An arginine projects from a strand on the target, a TonB family protein from Brevundimonas sp., and a nanobody lies alongside that strand. All structures and binding changes here come from computer prediction, with nothing measured in the lab.

Target: MREPPRASLIRNPSWERQPTAEQMMRAYPGRALERGVAGSVALNCLVAADGVVSGCAVTGETPTGNGFGPAAQRLSRFFRVNPRTVDGAAEGSRVVINLRFVPPAE

Starting nanobody: EVKLVESGGGLVQPGGSLRLSCAASGSVSSLDRMGWYRQTPGKQRDLVADIISDLLEIYGDSVKGRFTISRDNTKNTVYLQMNSLKPEDTAVYYCYGRDSSGNEYWGQGTQVTVSS

Folding the sequences together gives this model.
């Protein structure tokens, strides 16, 4: 009896590293920031060696057309999952990242 | 030196709501990140919600759409509005803070119990 290899999905990661305020500000889409537009993005990323994420697919983006998806993808390099957040090594799993960009108060 | 104090935990029925507060005191002008993590016995602390410089919110997948993080910068207080609570949300909720030098601070935790 053989089950297919099962890709683990980490829905509530224990983050070892997350973006800094400066990294986030550089990533905020310029026209959305100028217009005071907030945006939400969901990413599904592969967990690589040492917990760094890669290959992030945008699985949700609201609103579209404001650059939030690509911005979230650029931020993804600053995330690192704790290598011991699942049963065994996290490498090879996928992780969900739920982001909301919030414009500064006027 | 920063001290974080949580409040608002308690017992609530499924479907109910709670609002957690975390007040920061001490050298609070240097905090650029605050958030909430939760832990059940024998497990790691999991991200619930995090807010970075009031410009980025990050949510755990199991709570997105139900929980909302907010921050009152005039009081150095972060809030977690928890709606549509489920038994799976039962945990000790810890306030978390990080200053610009990279020092991390944790509150003592507040128990949230969702049970009929």
């Amino acid at each position: 009896m053989r089950e297919p290899p099962r890709a683990s999905l980490i829905r509530n990661p224990s983050w070892e590293r997350q973006p800094t305020a400066e990294q986030m500000m550089r990533a905020y889409p310029g026209r959305a920031l100028e217009r005071g537009v907030a945006g939400s993005v969901a990413l599904n990323c592969l967990v690589a060696a040492d917990g760094v994420v890669s290959g992030c697919a945008v699985t949700g983006e609201t609103p579209t057309g404001n650059g939030f998806g690509p911005a979230a993808q650029r931020l993804s390099r600053f995330f690192r999952v704790n290598p011991r957040t699942v049963d065994g090594a996290a490498e090879g799993s996928r992780v969900v990242i739920n982001l909301r960009f919030v414009p500064p108060a006027e | 030196e920063v001290k974080l104090v949580e409040s608002g935990g308690g017992l609530v029925q499924p479907g109910g709501s709670l609002r957690l507060s975390c007040a920061a005191s001490g050298s609070v002008s240097s905090l650029d990140r605050m958030g909430w993590y939760r832990q059940t016995p024998g497990k790691q602390r999991d991200l619930v919600a995090d807010i970075i410089s009031d410009l980025l919110e990050i949510y755990g997948d199991s709570v997105k759409g139900r929980f909302t993080i907010s921050r009152d910068n005039t009081k150095n207080t972060v809030y977690l509005q928890m709606n549509s609570l489920k038994p799976e949300d039962t945990a000790v909720y810890y306030c978390y803070g990080r200053d610009s030098s990279g020092n991390e601070y944790w509150g003592q935790g507040t128990q949230v119990t969702v049970s009929s």

Numbering runs sequentially along each chain, with no antibody scheme. The binder's CDR2 region pairs its backbone with target Asn98, Arg100 and Val102, while its framework meets the loop from Arg11 to Trp15. Each design modifies the best so far, initially the starting sequence.

## Design 1

The R33Y+L55Y+E57W variant is predicted to bind far more weakly. In CDR1, Tyr33 loses the arginine's hydrogen bond to target Gln18. In CDR2, Tyr55 keeps the leucine's contacts, but Trp57 gives up the salt bridge to target Arg100. The lost polar contacts are plausible causes, though their effects cannot be separated.

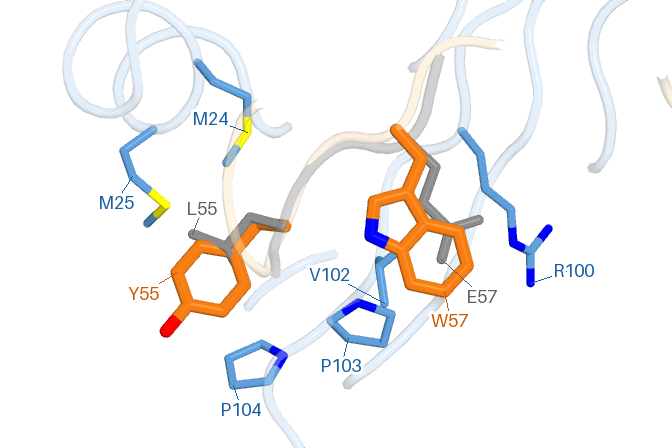
L55Y and E57W near target Met24, Met25, Arg100 and Val102, with old side chains gray, new ones orange and target residues blue. These views use one predicted model apiece and draw its polar contacts as dashes; the description keeps to bonds found in a majority of the models.

## Design 2

Swapping in V28I is expected to give a stronger binder. Neither side chain at this CDR1 position touches the target steadily, although binder Ser53 now meets target Ala21. Any benefit is presumably indirect. This becomes the best design so far.

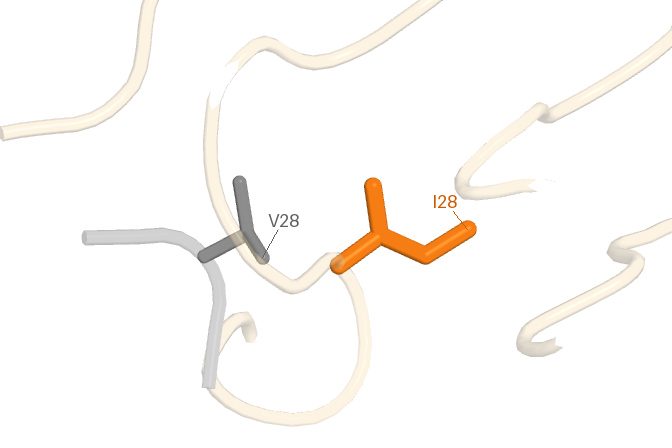
V28I, with the old binder laid onto the new pose and no target residue close enough to draw.

## Design 3

For G102L, the predicted verdict is neutral. Neither glycine nor leucine at this CDR3 position makes lasting contact with the target, and the substitution is set aside.

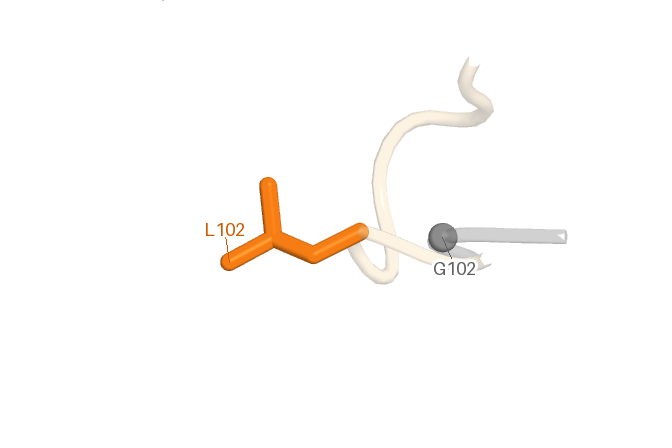
G102L, with no target residue close enough to draw.

## Design 4

With I52L+L55Y, the modelled binder holds the target more firmly. Where Ile52 touched only target Gln18, Leu52 also reaches the hydrophobic Met24 and Phe79. Tyr55 trades target Met24 for Tyr28. Binder Ile58 gains target Trp15, while some contacts with Gln18 lapse. Both substitutions enter the best design so far.

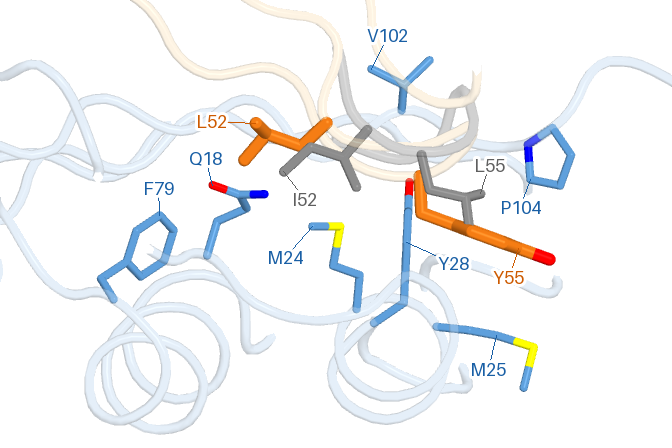
I52L and L55Y among target Gln18, Met24, Met25, Tyr28 and Phe79.

## Design 5

The Y55L reversion is predicted to be inconsequential. Leu55 loses target Tyr28 but still rests against Met25 and Pro104 and keeps its backbone bond to Val102. The ring therefore seems unnecessary for the previous gain. Tyr55 stays for now.

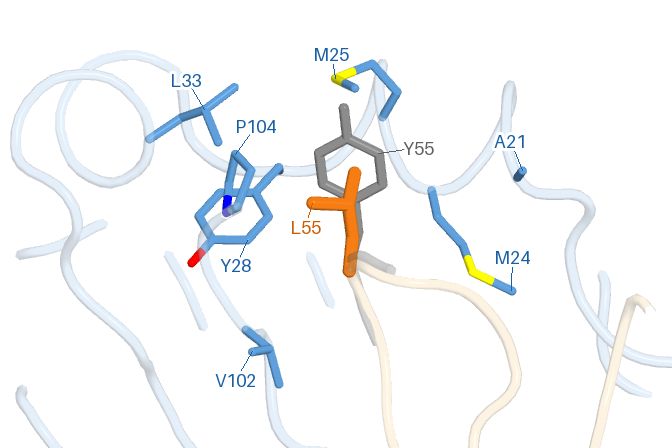
Y55L near target Met25, Tyr28, Val102 and Pro104.

## Design 6

Reverting with L52I is expected to leave a weaker binder. Ile52 retains target Gln18 but loses Met24 and Phe79. Leucine branches farther from the backbone than isoleucine, which may let it fit this hydrophobic surface better. Leu52 is kept.

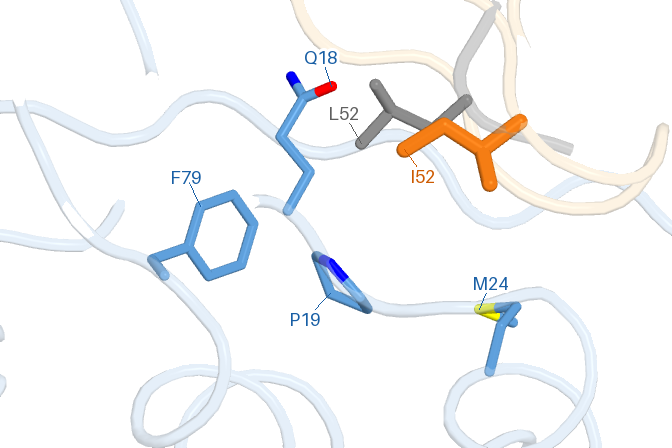
L52I beside target Gln18, Met24 and Phe79.

## Design 7

For E57V, the computed verdict is strongly unfavorable. Val57 preserves the backbone pairing with target Arg100 but loses both the salt bridge to it and the contact with Val102. A short, uncharged side chain apparently cannot do glutamate's work, so Glu57 stays.

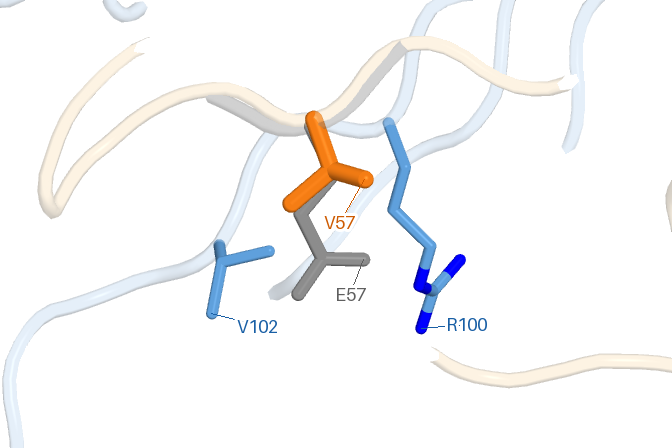
E57V opposite target Arg100 and Val102.

## Design 8

With R33K+D54F+I58F, the predicted hold is much looser. Lys33 still hydrogen-bonds to target Gln18, and Phe54, like the aspartate, only grazes Val102. Phe58 adds target Gln18 and Ile97 to the isoleucine's contacts, while binder Leu52 loses target Met24 and Phe79. The larger ring may displace Leu52, but no substitution is tested alone. All are dropped.

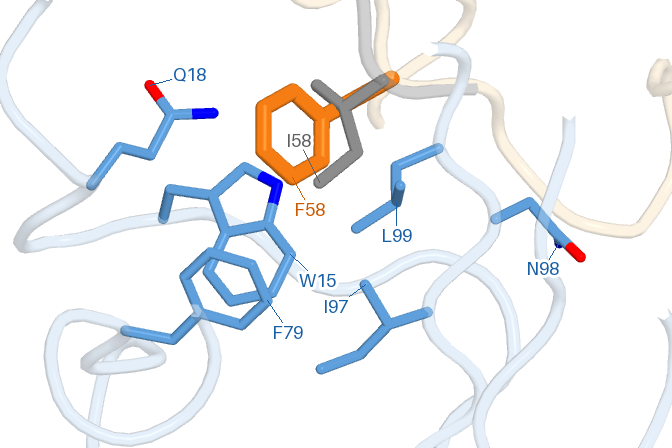
I58F among target Trp15, Gln18, Phe79, Ile97 and Leu99.

## Design 9

The L31F variant shows no clear change in predicted binding. This CDR1 position has no stable target contact with either residue. Neighboring Asp32 and Arg33 gain contacts around target Trp15 and Gln18 without evident benefit, and Leu31 remains.

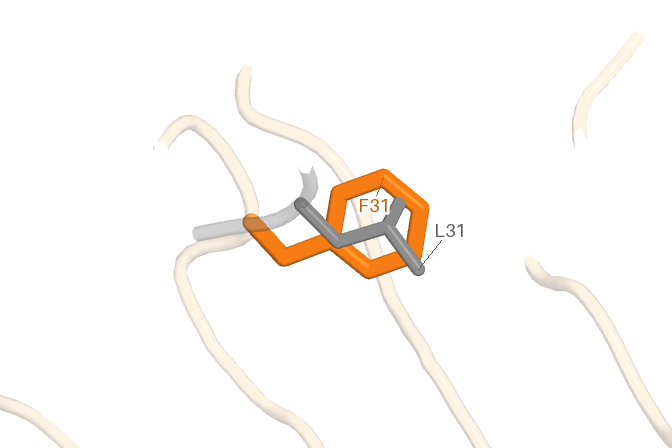
L31F, with no target residue close enough to draw.

## Design 10

Swapping in S53A+Y55L+G102L is expected to strengthen binding. Ala53 only brushes target Ala21 and Met24, whereas the serine sat against Ala21. Leu55 adds target Met24 to the tyrosine's contacts, and Leu102 skims Thr20. Binder Arg33 and Leu47 gain hydrogen bonds to the backbone of target Pro19 and Pro13, respectively, while Leu52 shifts away from Gln18 and Phe79.

Y55L and G102L were each neutral earlier, but S53A is never tested alone, so the credit belongs to the combination. It becomes the best design so far.

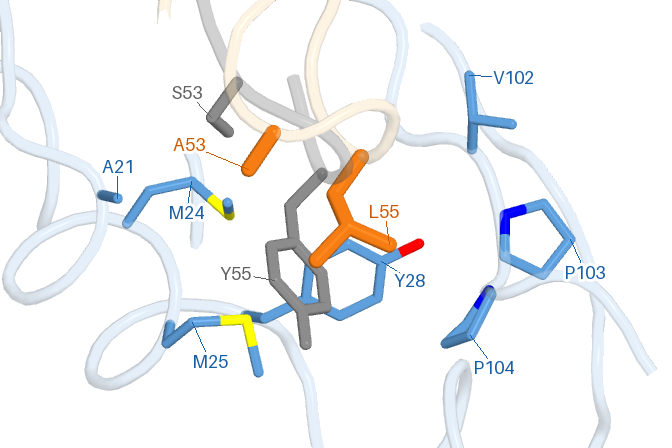
S53A and Y55L near target Ala21, Met24, Met25, Tyr28 and Pro104.

## Design 11

For L52I in this new background, the predicted verdict is unfavorable. Leu52 lies against target Thr20, Ala21 and Met24, whereas Ile52 meets Gln18 and Pro19. Both comparisons with isoleucine lose Met24, suggesting that reaching it matters. Leu52 stays.

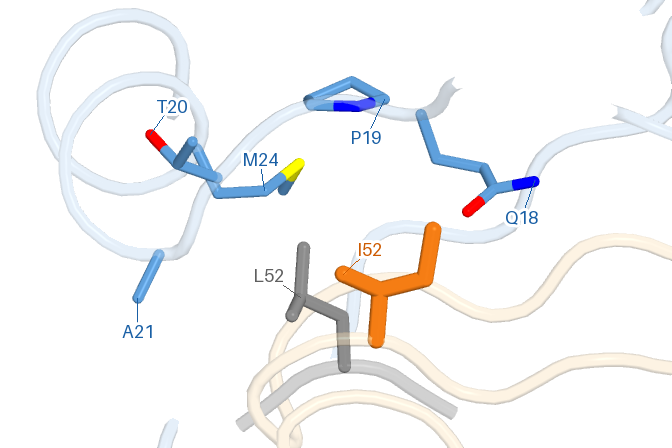
L52I near target Gln18, Pro19, Thr20, Ala21 and Met24.

## Design 12

With E57D, the modelled binder holds the target far less firmly. Asp57 keeps the salt bridge and backbone bond to target Arg100 but loses Val102. Farther off, binder Arg33, Arg45 and Leu47 lose hydrogen bonds. Charge alone seems insufficient: the shorter side chain may reach Arg100 only by shifting the binder. Glu57 is retained.

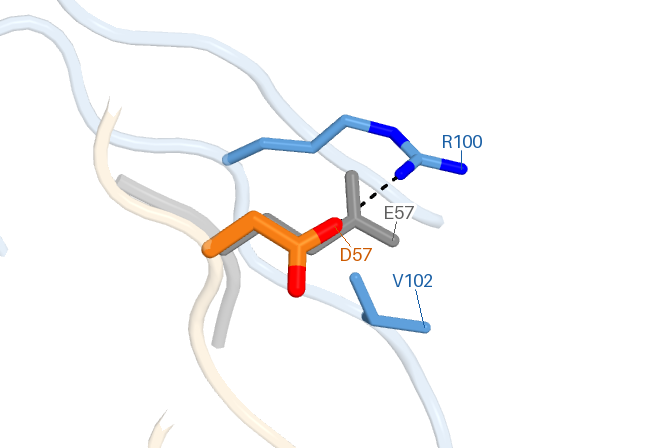
E57D opposite target Arg100 and Val102.

## Design 13

The D32E+E57K+L102S variant is predicted to be highly detrimental. Glu32 makes only glancing contact with target Thr20 and Ala21, and Ser102 loses the leucine's light touch on Thr20. Lys57 still reaches target Val102 but replaces the salt bridge with a positive charge beside Arg100. Repulsion would fit the other results at position 57, though it is not isolated here. None is kept.

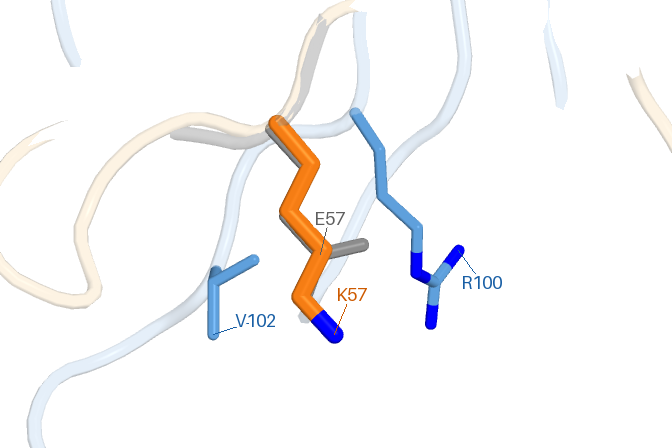
E57K opposite target Arg100 and Val102.

## Design 14

Swapping in Y59L is expected to weaken binding. Leu59, just past the CDR2 loop, keeps the backbone pairing with target Asn98 and even adds a hydrogen bond to it, while binder Gln44 loses target Thr85. The local contacts do not explain the decline. Tyr59 stays.

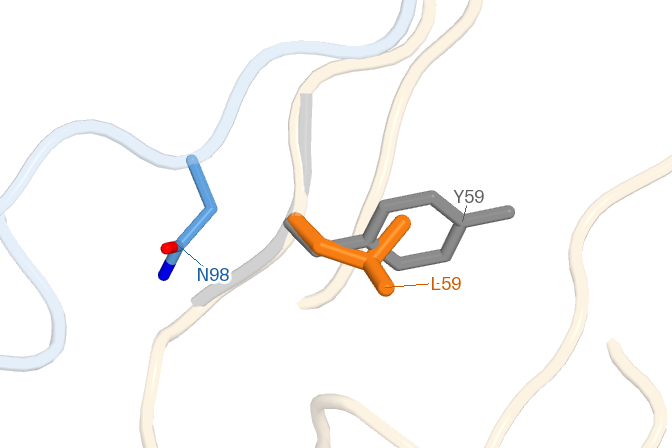
Y59L beside target Asn98.

## Design 15

For R33L+R98Y, the computed verdict is strongly unfavorable. Binder Arg33 and CDR3's Arg98 both hydrogen-bond to target Gln18 and Pro19, largely through the target's backbone. The variant cannot be placed reliably, so its contacts are unknown. Losing the arginines' hydrogen-bond donors is a plausible cause, with neither singled out. Both arginines remain.

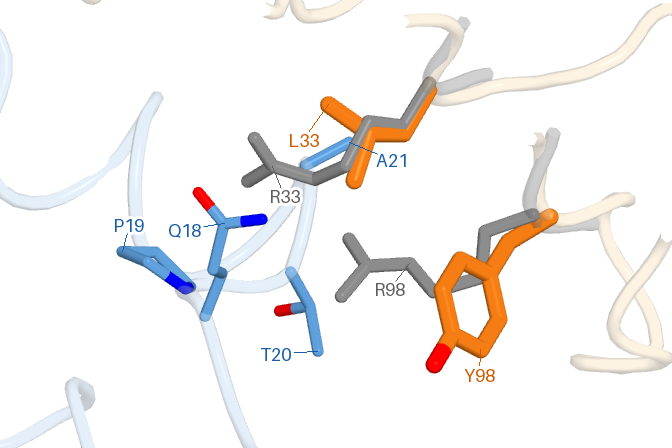
R33L and R98Y, laid onto the earlier design's pose, near target Gln18, Pro19, Thr20 and Ala21.

## Design 16

With D50F, the predicted hold is less firm. At the start of CDR2, Phe50 leans on target Gln18 where the aspartate formed a hydrogen bond, and the framework contacts around target Asn12 to Ser14 rearrange. The glutamine's amide seems better served by a polar partner, so Asp50 is kept.

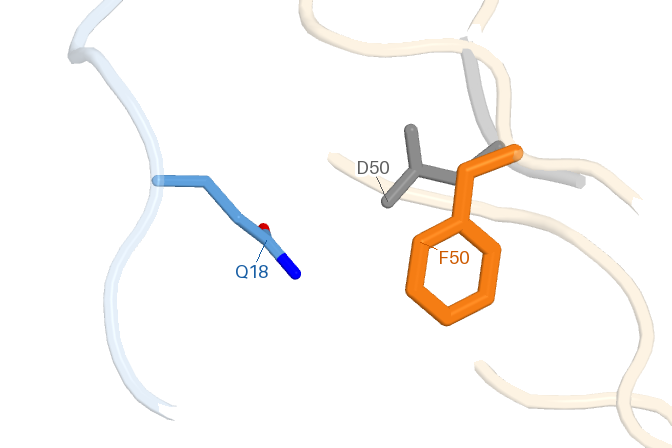
D50F beside target Gln18.

## What the target wants

The best overall is Design 10, which differs from the start by V28I+I52L+S53A+G102L. It has a confidently modelled interface and is predicted to bind far better than the starting nanobody.

Final nanobody: EVKLVESGGGLVQPGGSLRLSCAASGSISSLDRMGWYRQTPGKQRDLVADILADLLEIYGDSVKGRFTISRDNTKNTVYLQMNSLKPEDTAVYYCYGRDSSLNEYWGQGTQVTVSS

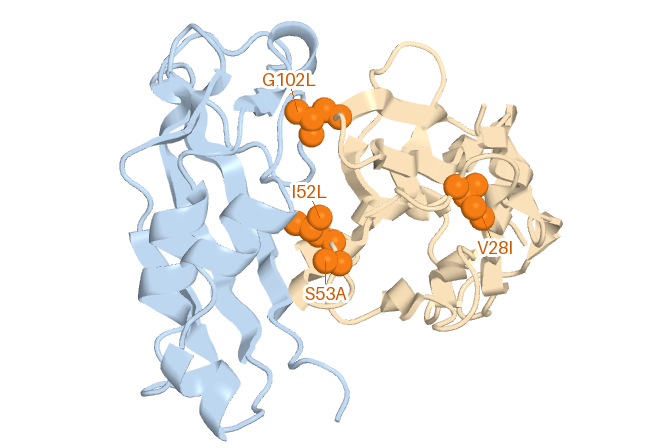
The final complex, with the target pale blue, the binder pale orange and side chains that differ from the start as orange spheres.

The predictions favor a binder that pairs with the target's Asn98 to Val102 stretch and places glutamate at position 57, long enough to touch Val102 while forming a salt bridge with Arg100. Beside it, they favor hydrophobic side chains: leucine at binder position 52 to reach target Met24, and leucine or tyrosine at 55 against Met25 and Pro104. Binder Leu56 and Ile58 cover target Leu99, Phe101 and Phe79, and Tyr59 is preferred to leucine.

Around target Gln18 and Pro19, the predictions favor polar partners, supplied by binder Arg33, Asp50 and Arg98. Framework Asp61 keeps a salt bridge to target Arg11, though its contribution is untested.

The changes to avoid are shortening or neutralizing binder Glu57, putting isoleucine at 52 and replacing Gln18's polar partners with hydrophobic residues. A positive charge at 57 and a bulky ring at 58 are also suspect, although both appear only in combinations.